# A minibinder for a Rosa chinensis protein

The binder covers a mostly helical surface where lysine and arginine side chains flank exposed tryptophan and a partly nonpolar loop. This surface belongs to a putative reverse transcriptase zinc-binding domain-containing protein from Rosa chinensis. Every structure and effect described here is computed, and none rests on a binding measurement.

Target sequence: MFCRARIQPKVKSFIWRFARGIVPTKEALARRHVQLPNQVCAFCEGELETDLHLFKNCNVVACFWLYSTLGLKARNHQSSSLSGWILDMMEVLRAQQLDIFFMAAWTIWVERNNAVWNGSDFVPVHAASWSMNLHEYQMQSSDQFSVTQSID

Starting binder, 84 residues: MSKLSPEGVKEIYKQAADNLDPELAFAYVESYLNFLSDNLEVDIPEEIEEGIEEAIAALKKEDREKAEETLDRVLEKIREKAAQ

Predicted starting complex, target first:
Amino acid sequence: MFCRARIQPKVKSFIWRFARGIVPTKEALARRHVQLPNQVCAFCEGELETDLHLFKNCNVVACFWLYSTLGLKARNHQSSSLSGWILDMMEVLRAQQLDIFFMAAWTIWVERNNAVWNGSDFVPVHAASWSMNLHEYQMQSSDQFSVTQSID
Amino acid sequence: MSKLSPEGVKEIYKQAADNLDPELAFAYVESYLNFLSDNLEVDIPEEIEEGIEEAIAALKKEDREKAEETLDRVLEKIREKAAQ
Repeated sequence: MFCRARIQPKVKSFIWRFARGIVPTKEALARRHVQLPNQVCAFCEGELETDLHLFKNCNVVACFWLYSTLGLKARNHQSSSLSGWILDMMEVLRAQQLDIFFMAAWTIWVERNNAVWNGSDFVPVHAASWSMNLHEYQMQSSDQFSVTQSID
Repeated sequence: MSKLSPEGVKEIYKQAADNLDPELAFAYVESYLNFLSDNLEVDIPEEIEEGIEEAIAALKKEDREKAEETLDRVLEKIREKAAQ
């Protein structure tokens, strides 16, 4: 049992939507007939911005997962949906690793919004470092154990 | 559009809500407001954050009219600050 009292409401709201597959990607909005300038992933600029691409299969995001503390080979995990991948991660990751996983997903979303609305570049190594620093800040007042190992 | 205006955000929200997905529409608006909070030189006023929470609560209760009214107030306040 871990306490999440210090996690910001906006991060909690995102994690809940992320786990439910309710993230407003360009493809999700376009499926609801929202008119958009384009549906292309702002990170790789070559593929459709689906939730599965944005969070798992994008080549730029794949680098981010590898540089994360989890060392996750996200593209090697076979899943036809983001929700399926998240459920698989919830079954195999220990609680502290799962916290890192969700904070990393939040980092991807922040970087994606910066890319879409500011034109900022996503730098996987810097983003992975920032994500871990944010996670450690959230854990400073908690009795939770630190994550010490990557998973395959 | 490299910089989304409050009018642009409202239009996207309306299109998604009109197509029977108000929760997705709100997730989009929430994401935009979080982006503004992270990128403004000053903190977003507490009044704006409270308005966002009120609009989200109204959507969870399926009170679309109240949610849209509250969102209009929030976006108007943002527009007024941007015009200064």

The binder's second helix makes most of the contacts. Each mutant is built on the incumbent, the best design so far, and replaces it only if predicted to bind better.

## A16S+S31T

With A16S+S31T, binding is expected to decrease relative to the starting design. Binder A16 grazes target V34, while binder S31 packs and hydrogen-bonds against target W109. The mutant has no reliable pose. Threonine's extra methyl may crowd the interface, but either mutation could be responsible.

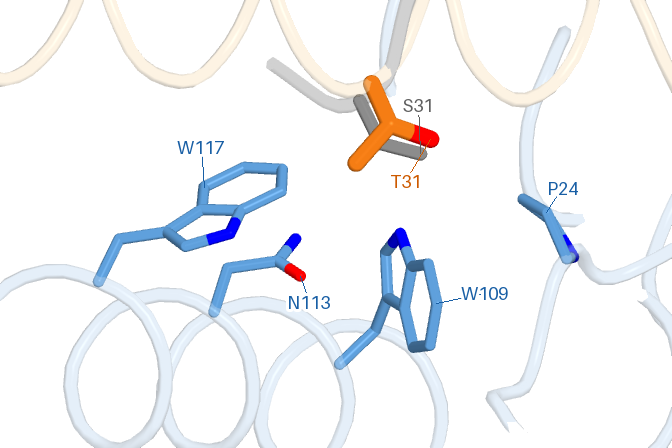
S31T near target P24, W109, N113 and W117, with the old side chain gray, the new one orange and target residues blue. The close-ups each come from a single predicted structure, whose polar contacts are dashed; only those that persist from model to model count as bonds in the text.

## Y28F

In terms of predicted binding, Y28F is neither a gain nor a loss, so the incumbent stays. Either ring rests against target P24, L29 and W117, suggesting that the hydroxyl adds little in this pose.

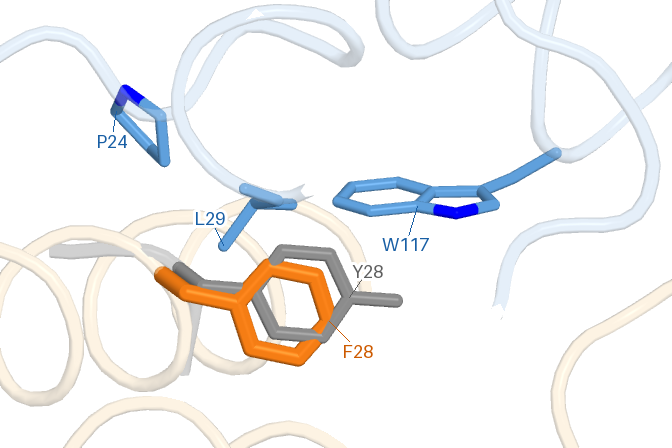
Y28F beside target P24, L29 and W117.

## A27E+S31R

Following A27E+S31R, the binder is predicted to bind less tightly. Binder A27 lies against target R17 and P24, and binder S31 against target W109. No dependable pose emerges once both are long and charged, perhaps for lack of room.

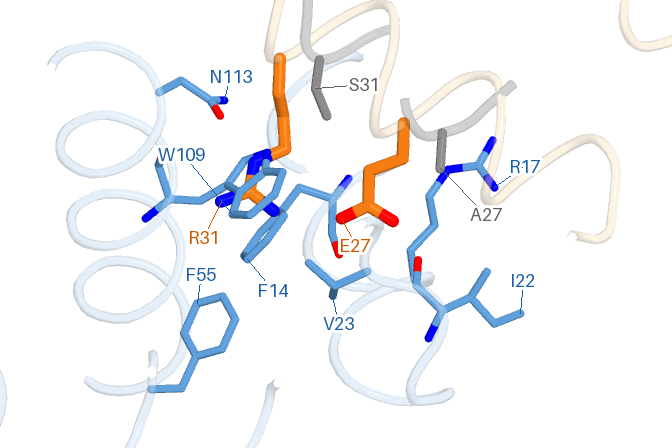
A27E+S31R laid onto the incumbent's pose, near target R17, I22, W109 and N113.

## S2N+Y32F

The binder is changed by S2N+Y32F, and a large enhancement of binding is predicted. Binder position 2 makes no lasting contact either way, and position 32 stays against target W117. Binder L20 gains packing with target L29, R32 and V34. Meanwhile, binder L4 leaves target W117, binder I12 leaves target V34, and binder N19 loses its hydrogen bond to the target R32 backbone.

Dropping the hydroxyl may suit a nonpolar neighbor, though neither mutation is tested alone. Both enter the incumbent.

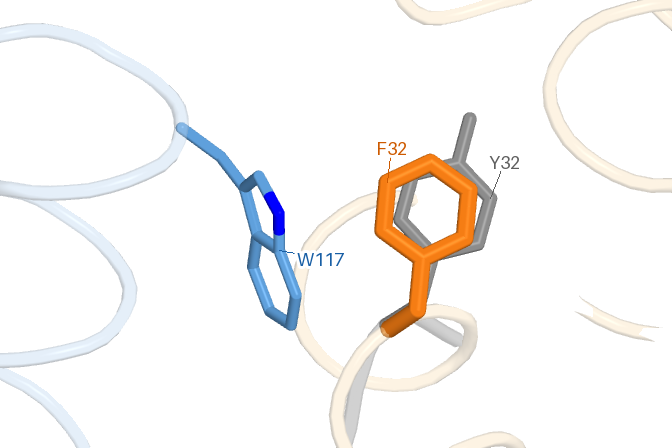
Y32F beside target W117.

## A25L

All told, the A25L mutant is predicted to bind more weakly. Neither side chain holds a target contact. Binder K3 gains packing with target N118, and binder L4 and S31 with target W117, so the contacts leave the decline unexplained.

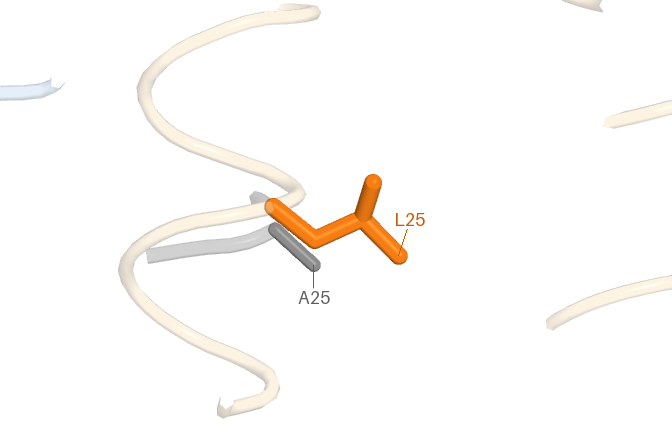
A25L, with no target residue close enough to draw.

## F35Q

With F35Q in place, modelled binding is stronger than for the incumbent. The phenylalanine packs against target N114, W117 and N118. Glutamine keeps W117, meets N113 and hydrogen-bonds to N114, so an amide seems to suit this asparagine-rich patch.

Binder P45 and E46 also reach target P9, and binder L24 reaches target I22. Binder S31 loses its hydrogen bond to target W109, and binder F26 its packing with target R17. F35Q is carried forward.

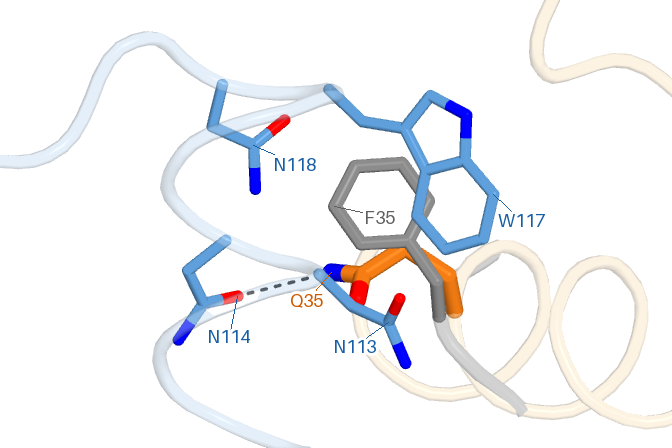
F35Q among target N113, N114, W117 and N118.

## Q35Y

Once Q35Y is introduced, binding is expected to fall sharply. Tyrosine packs against target N113, N114, W117 and N118, but forfeits the hydrogen bond to N114. The recent contacts with target P9 and I22 vanish, although binder S31 bonds to target W109 again. Both aromatics trail glutamine here, suggesting that a flexible polar group fits better than a ring.

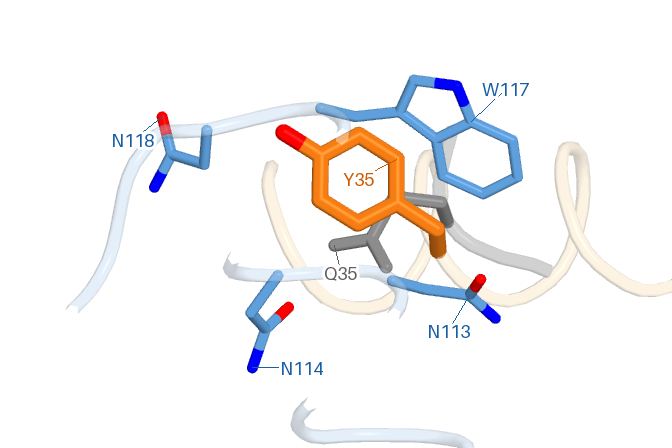
Q35Y among target N113, N114, W117 and N118.

## N19D

For predicted binding, N19D is a long step backward. Binder N19 only brushes target R32, H33 and V34, yet the aspartate mutant finds no convincing pose. An acid near arginine looks attractive, but such light contacts do not explain this result.

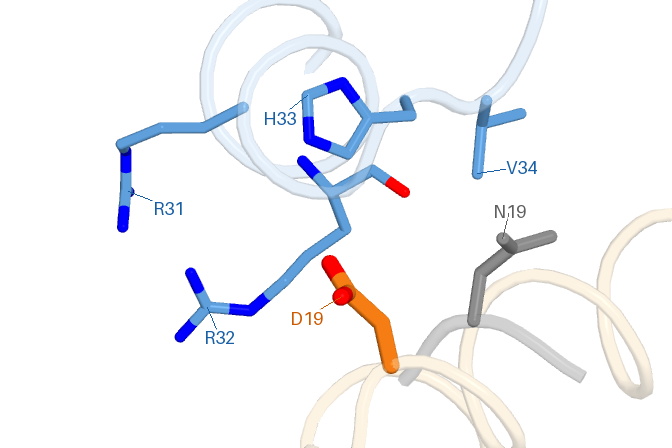
N19D near target R31, R32, H33 and V34.

## L4V+E23G

After L4V+E23G, the binder is expected to bind far less tightly. Binder L4 can pack against target W117, and binder E23 forms a salt bridge with target R20. The mutant's placement is uncertain. Valine shortens the reach, while glycine removes the charge and may loosen the helix, so either could contribute.

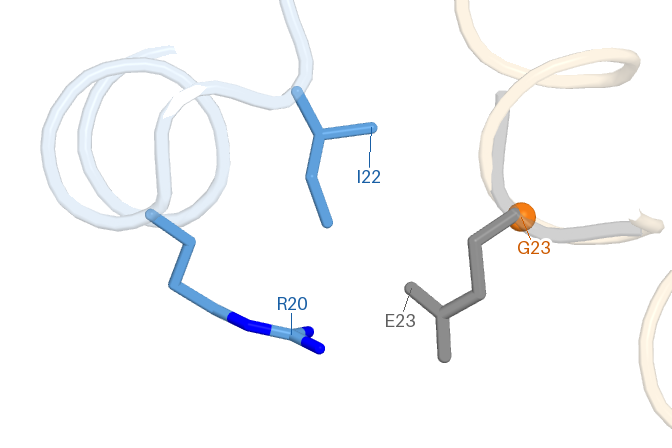
E23G laid onto the incumbent's pose, near target R20 and I22.

## E49R

Changing the binder by E49R has no net predicted effect, and the incumbent stands. Glutamate packs against target P9, whereas arginine just skims target K10. Binder E23 and F26 gain contact with target R17 as binder A27 loses it, and binder P45 and E46 leave target P9. These changes may roughly cancel.

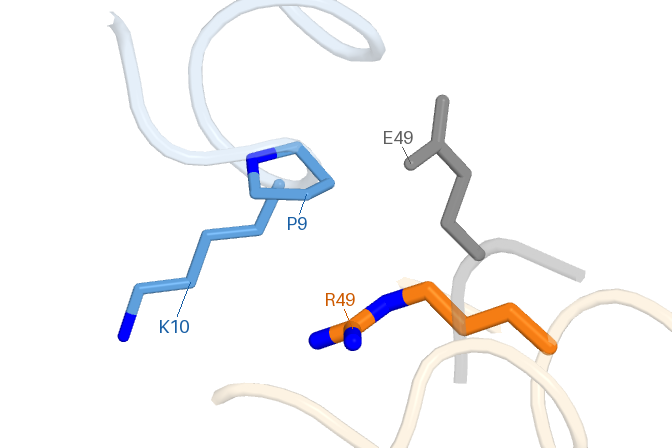
E49R near target P9 and K10.

## F26D+A27D

Overall, the F26D+A27D mutant is predicted to bind much more weakly. Binder F26 lightly touches target R17, and binder A27 packs against target R17 and P24. The mutant has no trustworthy pose. Aspartate favors helices poorly and is costly to bury, which may outweigh any attraction to arginine.

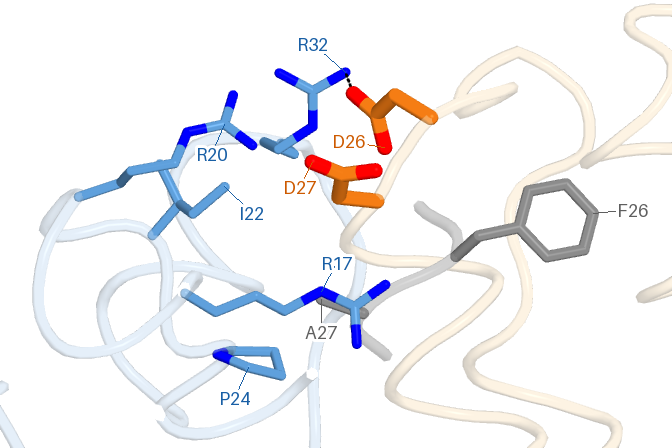
F26D+A27D near target R17, R20, I22, P24 and R32.

## Y28F+D38E

With Y28F+D38E, computed binding is far weaker than for the incumbent. Binder Y28 lies against target P24, L29 and V34, and binder D38 forms a salt bridge with target K10. The mutant cannot be placed reliably. Y28F alone was neutral, which casts suspicion on the longer acid, but that comparison used an earlier incumbent.

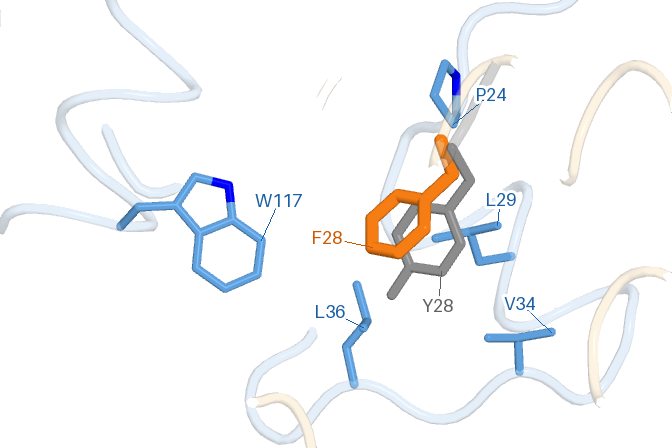
Y28F among target P24, L29, V34, L36 and W117.

## N19E

Once N19E is made, binding is expected to drop steeply. Glutamate still grazes target R32 and H33 but no longer V34, and binder L24 loses its packing with target R32. Both acids fare poorly, suggesting that negative charge is unwelcome here.

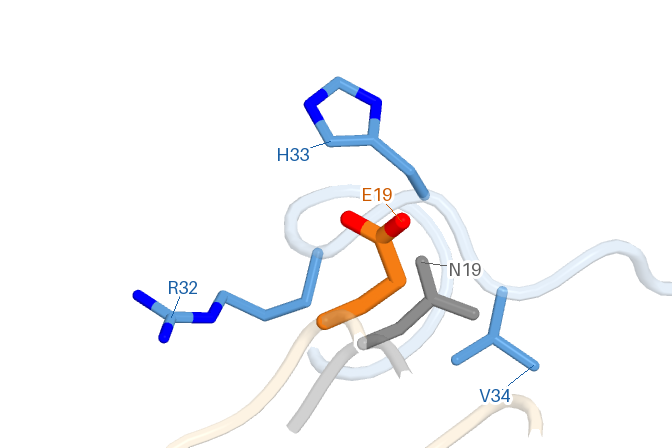
N19E near target R32, H33 and V34.

## E23L+I56V

In terms of predicted binding, E23L+I56V is a major setback. Binder position 23 trades its salt bridge with target R20 for packing against target W16, and position 56 loses a faint contact with target R17. Binder L24 leaves target I22, and binder P45 leaves target P9. Both mutants lacking E23 do badly, hinting that its charge matters, though each carries another mutation.

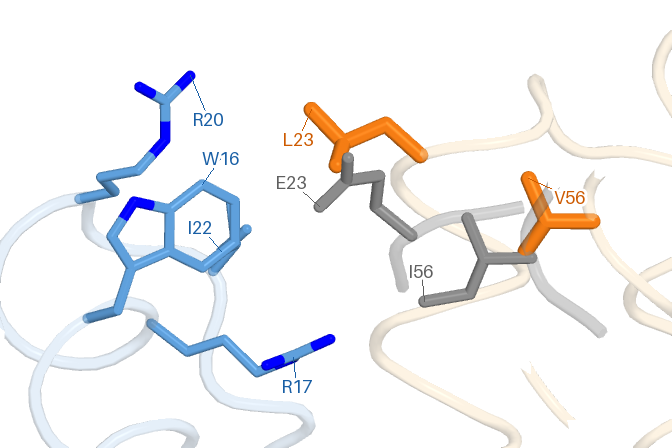
E23L+I56V near target W16, R17, R20 and I22.

## F32Q

Following F32Q, the binder is predicted to hold the target less tightly. Glutamine still meets target W117, while binder E46 loses target P9. A nonpolar ring probably complements this tryptophan better than an amide does.

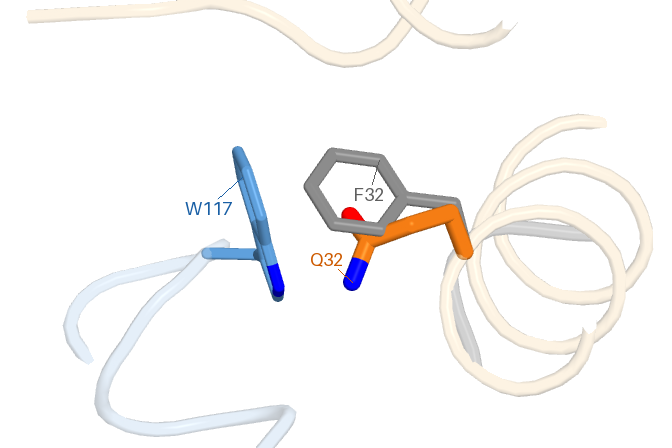
F32Q beside target W117.

## A27S

The binder is changed by A27S, and enhanced binding is predicted. Alanine only packs against target R17 and P24, whereas serine hydrogen-bonds to R17, with backbone bonding involved too. A small hydroxyl plausibly engages the arginine without the cost of burying an acid.

The pose also shifts. Binder Y28 now hydrogen-bonds to target R32, and binder I12 and N19 pack against target V34 and H33, respectively. Binder L20 leaves target L29 and V34, and binder L24 leaves target P24. The gain may therefore extend beyond the serine itself. A27S is kept.

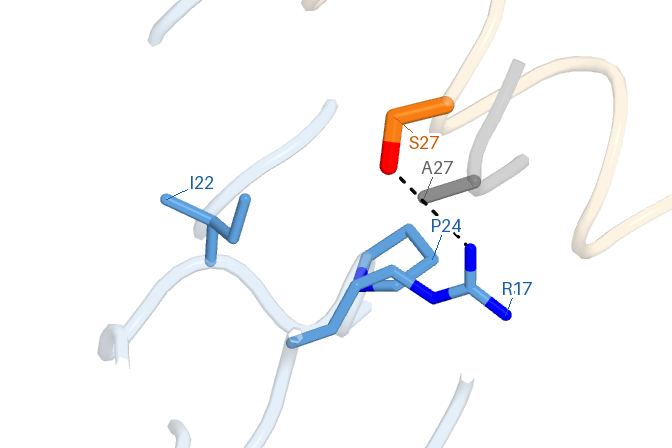
A27S near target R17, I22 and P24.

## The final design

The best design carries S2N+A27S+Y32F+F35Q. It has a confidently modelled interface and is predicted to bind far better than the start.

Final sequence: MNKLSPEGVKEIYKQAADNLDPELAFSYVESFLNQLSDNLEVDIPEEIEEGIEEAIAALKKEDREKAEETLDRVLEKIREKAAQ

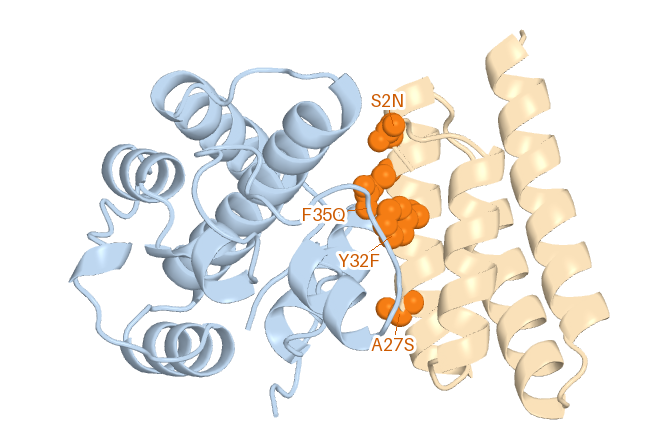
The final complex, with the target pale blue, the binder pale orange and changed side chains as orange spheres.

## What this target wants

The predictions favor a binder helix with polar groups facing the target's basic and amide side chains. Binder S27 and E30 engage target R17, and binder D38 pairs with target K10. Binder position 35 prefers glutamine, which finally packs against target N113 and hydrogen-bonds to target W117.

Binder L24, Y28 and F32 supply the central packing. L24 covers target I22 and R32, Y28 covers target P24, L29 and R32, and F32 ends up against target L29 and L36.

The predictions argue against acids at binder position 19, leucine at 25, glutamine at 32 and aromatics at 35. Paired mutations give less certain support for keeping binder positions 27 and 31 small, retaining E23, and leaving D38 at its present length.